# Antibody substitutions at a TUDOR domain protein interface

The target is hypervirulence associated protein TUDOR domain-containing protein.

Target sequence: MSEEFKQGDKVEWKTSQGKTTGEVEKKLTSPTEIKGHHVAASKDHPEYLVKSEKTGKEAAHKPDALDKVEE

Starting antibody Fv: VH: EVQLVESGGGLVQPGRSLRLSCTASGFTLSHKKMDWVRQAPGKGLEWVAEITHMGSKIHTEYAESVKGRFTISRDDSKSIVYLQMNSLRTEDTALYYCTRIYSKRTPSGILNGMAVWGKGTTVTVSS VL: DIQMTQSPSSVSASVGDRVTITCRASQSVEDYLNWYQQKPGKAPKLLIYKATNLQSGVPSRFSGSGSGTDFTLTISSLQPEDFASYFCQQDFRLRYTFGGGTKVEME

Here is the predicted structure of the unmutated complex.
Amino acid sequence: MSEEFKQGDKVEWKTSQGKTTGEVEKKLTSPTEIKGHHVAASKDHPEYLVKSEKTGKEAAHKPDALDKVEE
Amino acid sequence: EVQLVESGGGLVQPGRSLRLSCTASGFTLSHKKMDWVRQAPGKGLEWVAEITHMGSKIHTEYAESVKGRFTISRDDSKSIVYLQMNSLRTEDTALYYCTRIYSKRTPSGILNGMAVWGKGTTVTVSS
Amino acid sequence: DIQMTQSPSSVSASVGDRVTITCRASQSVEDYLNWYQQKPGKAPKLLIYKATNLQSGVPSRFSGSGSGTDFTLTISSLQPEDFASYFCQQDFRLRYTFGGGTKVEME
Repeated sequence: MSEEFKQGDKVEWKTSQGKTTGEVEKKLTSPTEIKGHHVAASKDHPEYLVKSEKTGKEAAHKPDALDKVEE
Repeated sequence: EVQLVESGGGLVQPGRSLRLSCTASGFTLSHKKMDWVRQAPGKGLEWVAEITHMGSKIHTEYAESVKGRFTISRDDSKSIVYLQMNSLRTEDTALYYCTRIYSKRTPSGILNGMAVWGKGTTVTVSS
Repeated sequence: DIQMTQSPSSVSASVGDRVTITCRASQSVEDYLNWYQQKPGKAPKLLIYKATNLQSGVPSRFSGSGSGTDFTLTISSLQPEDFASYFCQQDFRLRYTFGGGTKVEME
């Protein structure tokens, strides 16, 4: 079951160096490009634009790559 | 109150198998990040394995010393985390702790760490 | 794996002493560094998370500092209940790793 995220949700994900945290910016439901990378998002297979808390860098991630920070 | 209780430890011969259980109470186990940490007699702490969910998928990771021999799993309906230990060696002798890793908002920021520990269950691997 | 080197391995101290324990990571763990206290016969207890934050219920005589690769745990005035072993741990990158521990014992 895919997890749904909202703008402003605090999330964790993994980078090549280690874990990082940040915030969901928006849901992506159509093909787009983020920092030179093709993102094959669709309504059936959405992805999420996230922004790193420490670096401010943005990336797109599939829902299965994001872990929601607990309340 | 939140509790973790390990069971299933014992004395076994090298090459044999043992299954540890960690029963969780006081919280809903589903989607929580759960780990095993062990401590050999008179020695420090060694992380062993982690199980979690990311989205709809179960993710597991293992320490190199146990990879291929140990399997972490969970039964959320019973609130139990398991550690299946196969091909046991004498160096696996330790007190095995179940722990819950938090990634949780607090007034002072985001808590990341092993905030809940069980009392442990002893595994002795000896001829 | 990220190696965590903790020093000293033991220290003999008296009540009232200032005790400093160091932890060094083989590569940057940013501020994802935790400290645990373990008393004999007991499970470890989370003391400090994210390098500097005290866990709820931990006395203010405990403090943590550092980032990147070099970290310090300080007990400003040792109390009788502080004789224990202390472990640092990185949770920046699986596989998580612990320091070798520091035993603080009565002189």

All structures and outcomes here are computational predictions, and none comes from an experiment.

## CDR-L3 and CDR-H2

L:F92→Y, in CDR-L3, is disfavored by the calculation (H: and L: mark the sequentially numbered heavy and light chains; target residues have no prefix). It adds a hydroxyl to the ring, but neither version is placed reliably on the target, so contacts cannot explain the result. The starting design remains the baseline, the best so far.

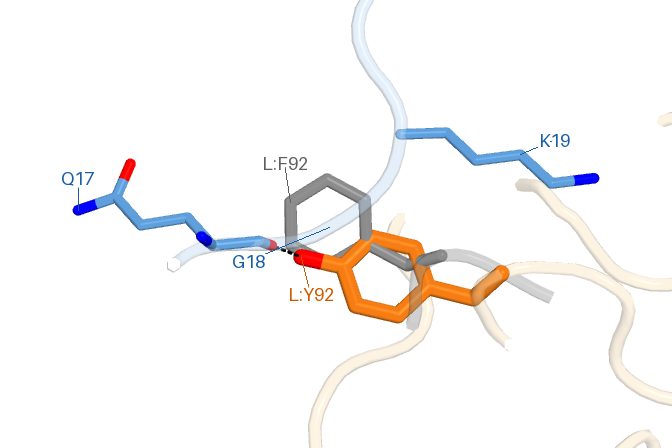
L:F92→Y with target Q17, G18 and K19, showing the old side chain in gray, the new in orange and the target in blue. In every panel, a dashed line is a polar contact in that particular model; the text goes by what most predictions agree on, which may be fewer bonds.

Predicted affinity falls with H:K57→D in CDR-H2. A long, positive side chain becomes short and negative. The charge reversal may be responsible, though the binding geometry is uncertain both before and after.

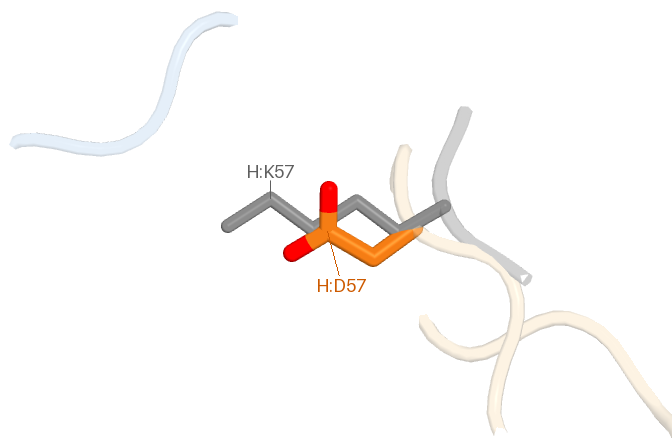
H:K57→D, with the old binder laid onto the new pose and no target residue near enough to draw.

L:F92→R is predicted to be harmful. Trading the aromatic ring for a flexible, charged side chain leaves the complex unresolved, with no dependable contacts to interpret.

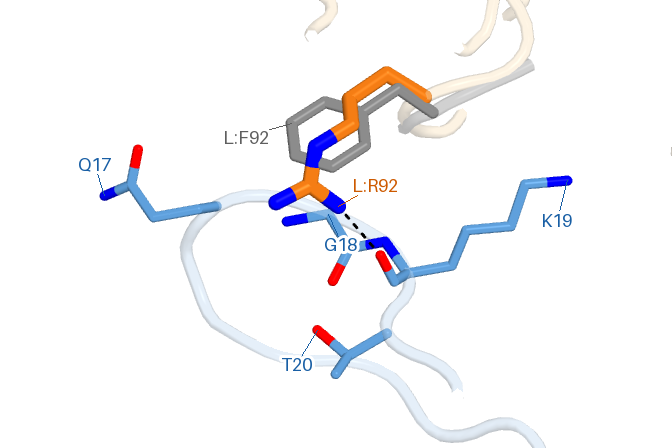
L:F92→R with target Q17, G18, K19 and T20.

With H:M54→R in CDR-H2, predicted affinity rises sharply. The antibody now takes a well-defined position, with the arginine lying against D64, A65 and D67 and forming a salt bridge to D67. A positive charge probably suits this acidic patch better than neutral methionine does. This design becomes the baseline.

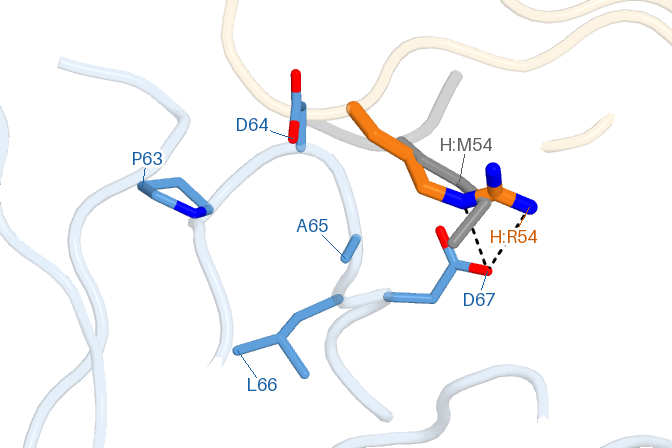
H:M54→R with the target stretch from P63 to D67.

## Side chains of the heavy and light loops

The calculation strongly disfavors H:I110→G in CDR-H3. Isoleucine rests against K10, T21 and V69, whereas the glycine design has no reliable placement. Glycine removes that nonpolar surface and can loosen the loop, and either effect could contribute.

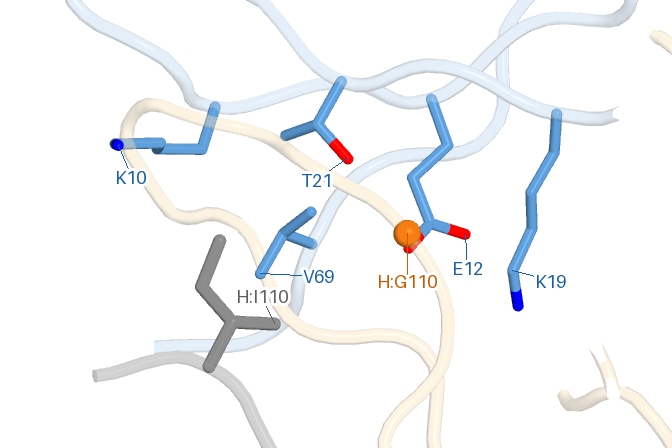
H:I110→G laid onto the earlier pose, with target K10, E12, K19, T21 and V69.

H:K57→R lowers predicted affinity. Lysine and arginine both lie against D64 and form a salt bridge with it, so the contacts do not account for the difference. Conserving a charge does not guarantee an equivalent residue.

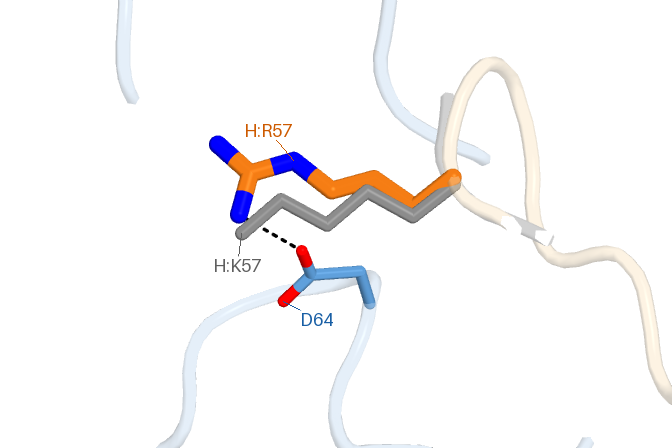
H:K57→R with target D64.

In CDR-L1, L:Y32→R is predicted to be very harmful. The tyrosine lies along K19, and with arginine the complex loses its defined arrangement. An aromatic ring can cushion lysine's hydrocarbon stem, while a second positive charge would probably repel its tip.

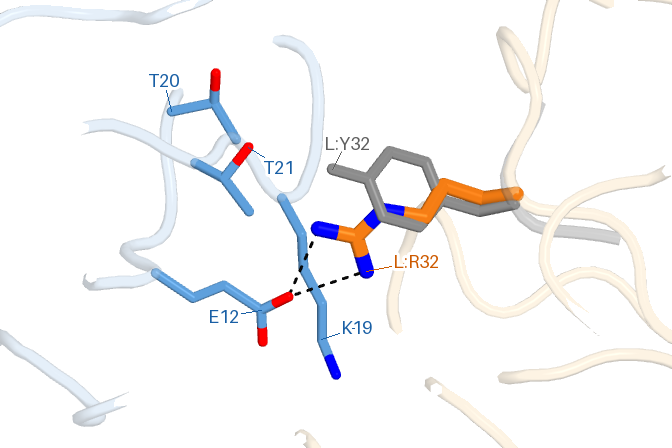
L:Y32→R with target E12, K19, T20 and T21.

Predicted affinity drops steeply with L:F92→Q. Phenylalanine covers Q17 and G18 while its backbone hydrogen-bonds to that of K19; with glutamine, the antibody's position becomes uncertain. Glutamine could make the same backbone bond, so the missing ring is the likelier cause.

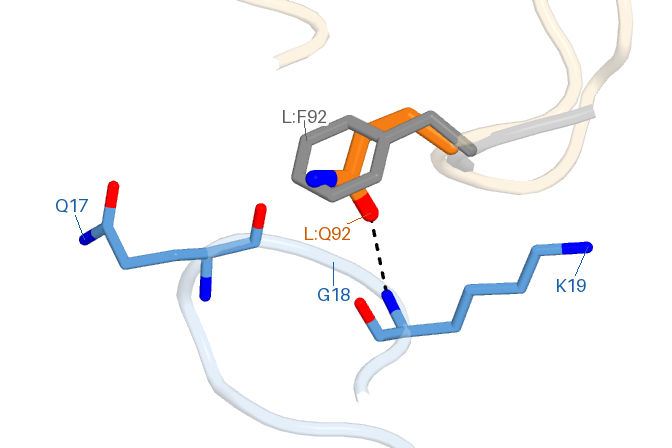
L:F92→Q with target Q17, G18 and K19.

## Around target G18 and K19

H:I101→Q, in CDR-H3, is favored by the calculation. Isoleucine has no consistent target contact, and glutamine only grazes K19. Elsewhere, H:K33 gains a salt bridge to E12, so the benefit may be indirect, with a polar residue helping to arrange its charged surroundings. The substitution joins H:R54 in the baseline.

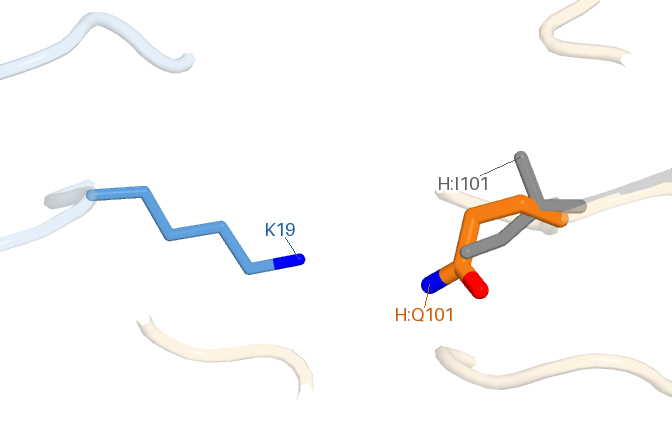
H:I101→Q with target K19.

H:Q101→E makes predicted affinity fall. Like glutamine, glutamate only brushes K19, forming no salt bridge. New contacts appear, including an H:E50 salt bridge to K14 and a backbone bond from H:G55 to P63, but they do not explain a loss. One possibility is the cost of partly burying a charge without a close partner.

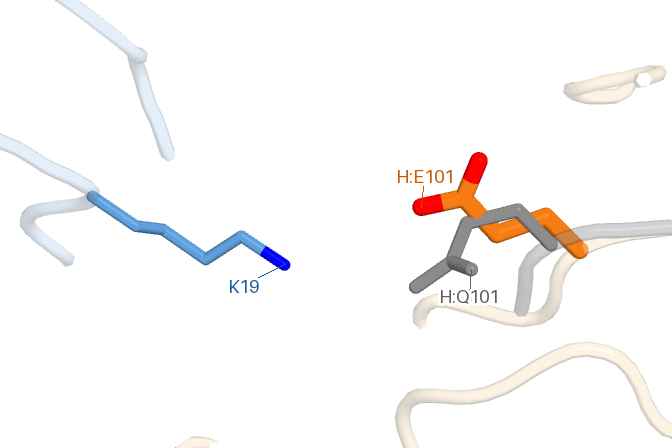
H:Q101→E with target K19.

L:R93→G, in CDR-L3, is predicted to be harmless but brings no clear gain. Arginine's contact with G18 gives way to a hydrogen bond from the glycine backbone to K14. Changes elsewhere may cancel out: H:K104 meets E71 and L:F92 meets K19, while H:H59 loses its bond to D64 and L:E30 its packing against K54. The baseline keeps arginine.

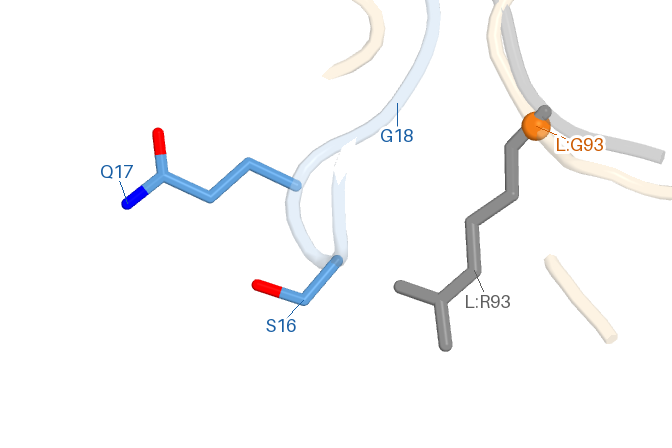
L:R93→G with target S16, Q17 and G18.

On the present baseline, L:F92→Y leaves predicted affinity about the same. Tyrosine preserves the Q17 and G18 contacts and the backbone bond, and also leans on K19. H:G55 and H:S56 gain hydrogen bonds, but H:R54 loses its salt bridge to D67 and H:H59 its bond to D64. Phenylalanine stays. The same substitution is disfavored in the starting design, so its effect depends on the surrounding sequence.

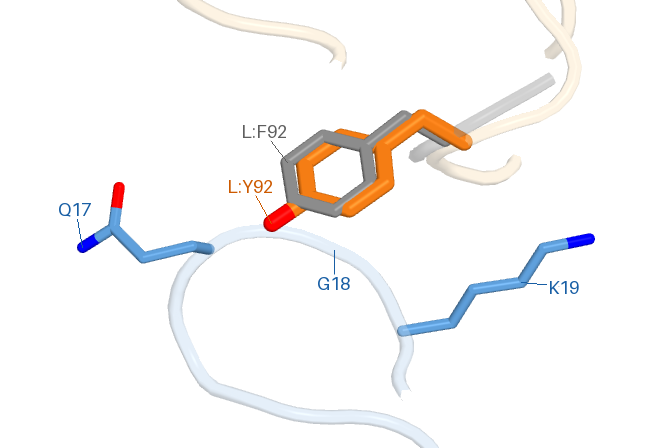
L:F92→Y with target Q17, G18 and K19.

## Heavy-chain loops facing E12 and the C-terminal stretch

The calculation disfavors H:S103→R in CDR-H3. Serine hydrogen-bonds to E12 and pairs backbone to backbone with E70. Arginine keeps that pairing and adds a salt bridge to D67 and a bond to the K68 backbone, but touches E12 without hydrogen-bonding to it. The extra contacts may not repay the cost of fitting a large side chain here.

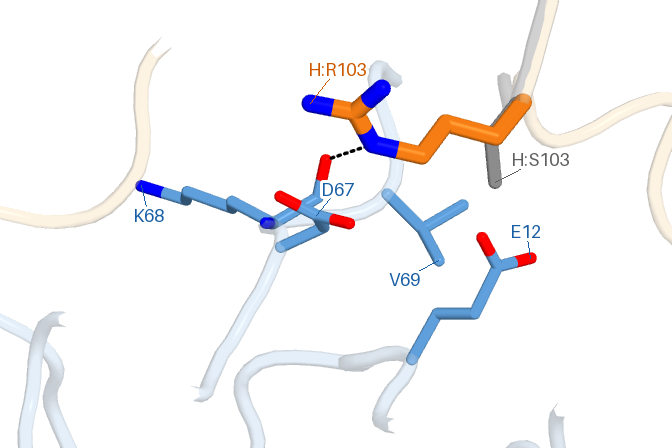
H:S103→R with target E12, D67, K68 and V69.

H:N112→R, in the same loop, is predicted to be harmful. Asparagine hydrogen-bonds to K19, whereas arginine forms a salt bridge with E12 and brings its positive charge close to K19. That repulsion, along with the lost H:R54 bridge to D67 and H:H59 bond to D64, plausibly outweighs the new pairing.

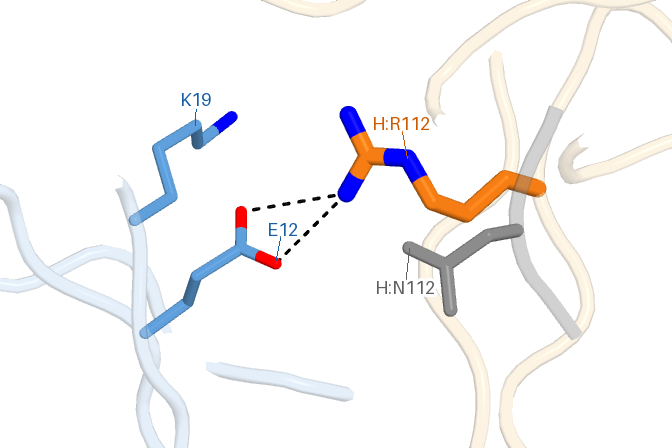
H:N112→R with target E12 and K19.

A large fall in predicted affinity follows H:K104→N in CDR-H3. Lysine lies against E70, while the shorter asparagine scarcely reaches V69 and E70. Length and positive charge probably both matter beside this acidic tail, and a new salt bridge from H:K32 to E70 does not compensate.

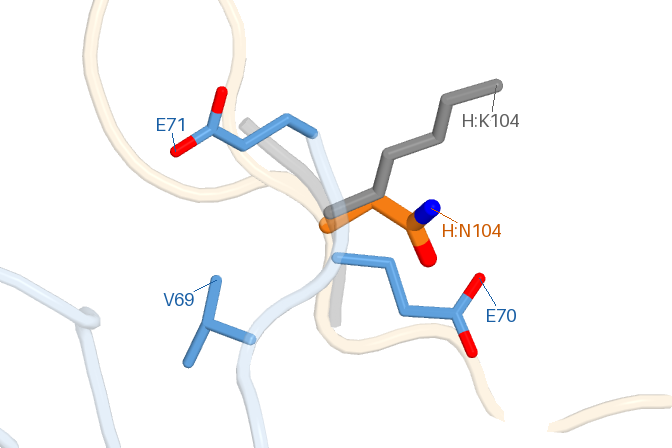
H:K104→N with target V69, E70 and E71.

H:I110→A is strongly disfavored by the calculation. In this baseline isoleucine sits against K10 and V69, and with alanine no dependable binding arrangement remains. Alanine lacks glycine's unusual flexibility yet also fares badly, which points to lost nonpolar bulk as the shared cause.

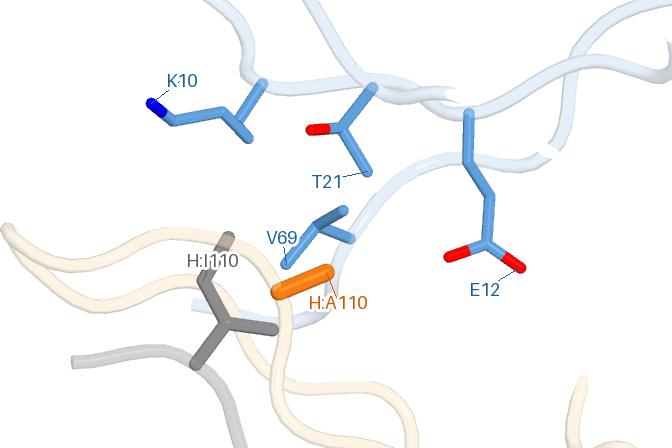
H:I110→A laid onto the earlier pose, with target K10, E12, T21 and V69.

Predicted affinity declines with H:S103→H. Histidine retains serine's bonds to E12 and E70 and also reaches D67, K68 and V69. However, the salt bridges from H:K33 to E12 and from H:R54 to D67 disappear. Together with the arginine result, this suggests that bulk here disturbs a polar network into which serine fits easily.

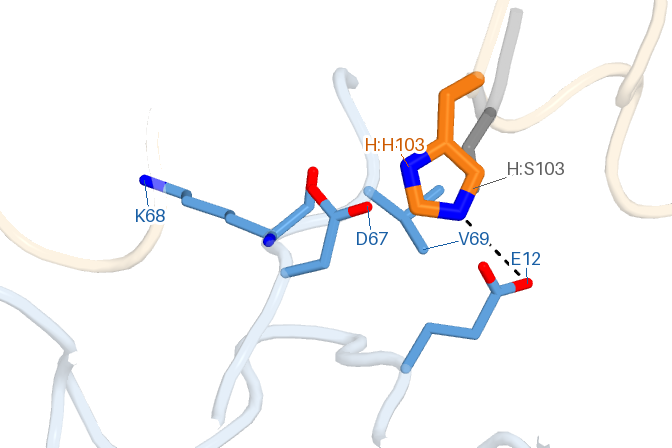
H:S103→H with target E12, D67, K68 and V69.

H:T52→V, in CDR-H2, is predicted to be helpful. Both residues make only glancing contact with D67, so the contacts leave the gain unexplained. Replacing a hydroxyl with a methyl preserves the branched shape and might steady the loop that carries H:R54. The substitution is kept.

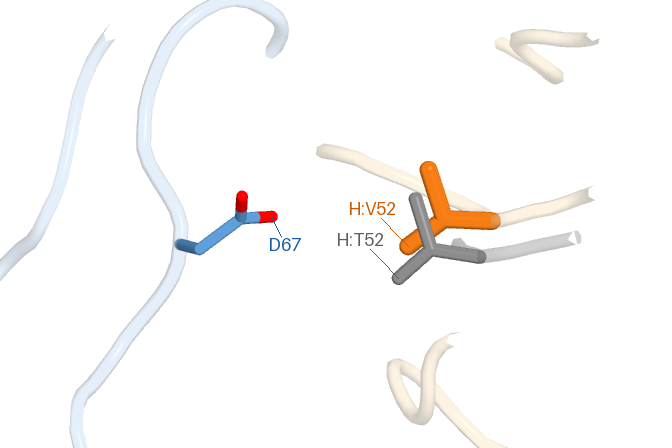
H:T52→V with target D67.

## The interface as a whole

The best design combines H:T52→V, H:M54→R and H:I101→Q. Its interface is modelled with confidence, and its predicted affinity is far above that of the start.

Final sequence: VH: EVQLVESGGGLVQPGRSLRLSCTASGFTLSHKKMDWVRQAPGKGLEWVAEIVHRGSKIHTEYAESVKGRFTISRDDSKSIVYLQMNSLRTEDTALYYCTRQYSKRTPSGILNGMAVWGKGTTVTVSS VL: DIQMTQSPSSVSASVGDRVTITCRASQSVEDYLNWYQQKPGKAPKLLIYKATNLQSGVPSRFSGSGSGTDFTLTISSLQPEDFASYFCQQDFRLRYTFGGGTKVEME

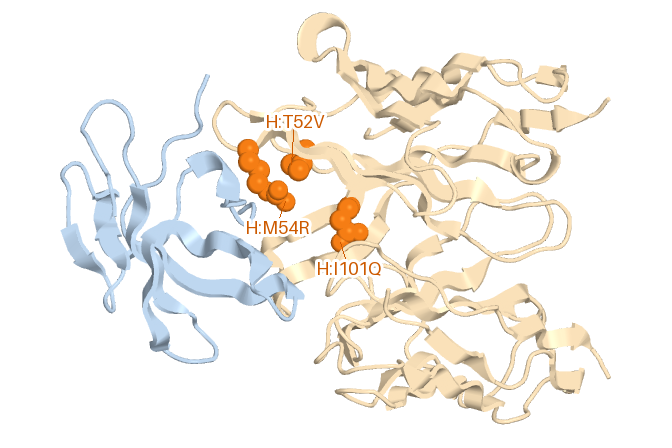
The final complex, with the target in pale blue, the binder in pale orange and side chains that differ from the start as orange spheres.

The predictions favor positive side chains facing this target's acidic residues: H:R54 at D67, H:K57 at D64 and H:K104 at E70. Salt bridges from H:K33 to E12 and D67, and from H:R100 to E70, accompany them, although neither position is varied here. The calculation also favors nonpolar bulk at H:I110, against K10, T21 and V69, and aromatic rings at L:Y32 and L:F92 along Q17 to K19.

Where E12 and K19 bring opposite charges together, neutral polar residues fare best among those tried: H:Q101, a small H:S103, and H:N112, which bonds to E12 in the final design. Valine is preferred to threonine at H:52.

The predictions argue against shrinking H:I110 or H:K104, removing either aromatic ring, enlarging H:S103, charging H:Q101 or H:N112, and exchanging H:K57 even for arginine. They do not reliably reward extra contacts, particularly when existing salt bridges are lost in return.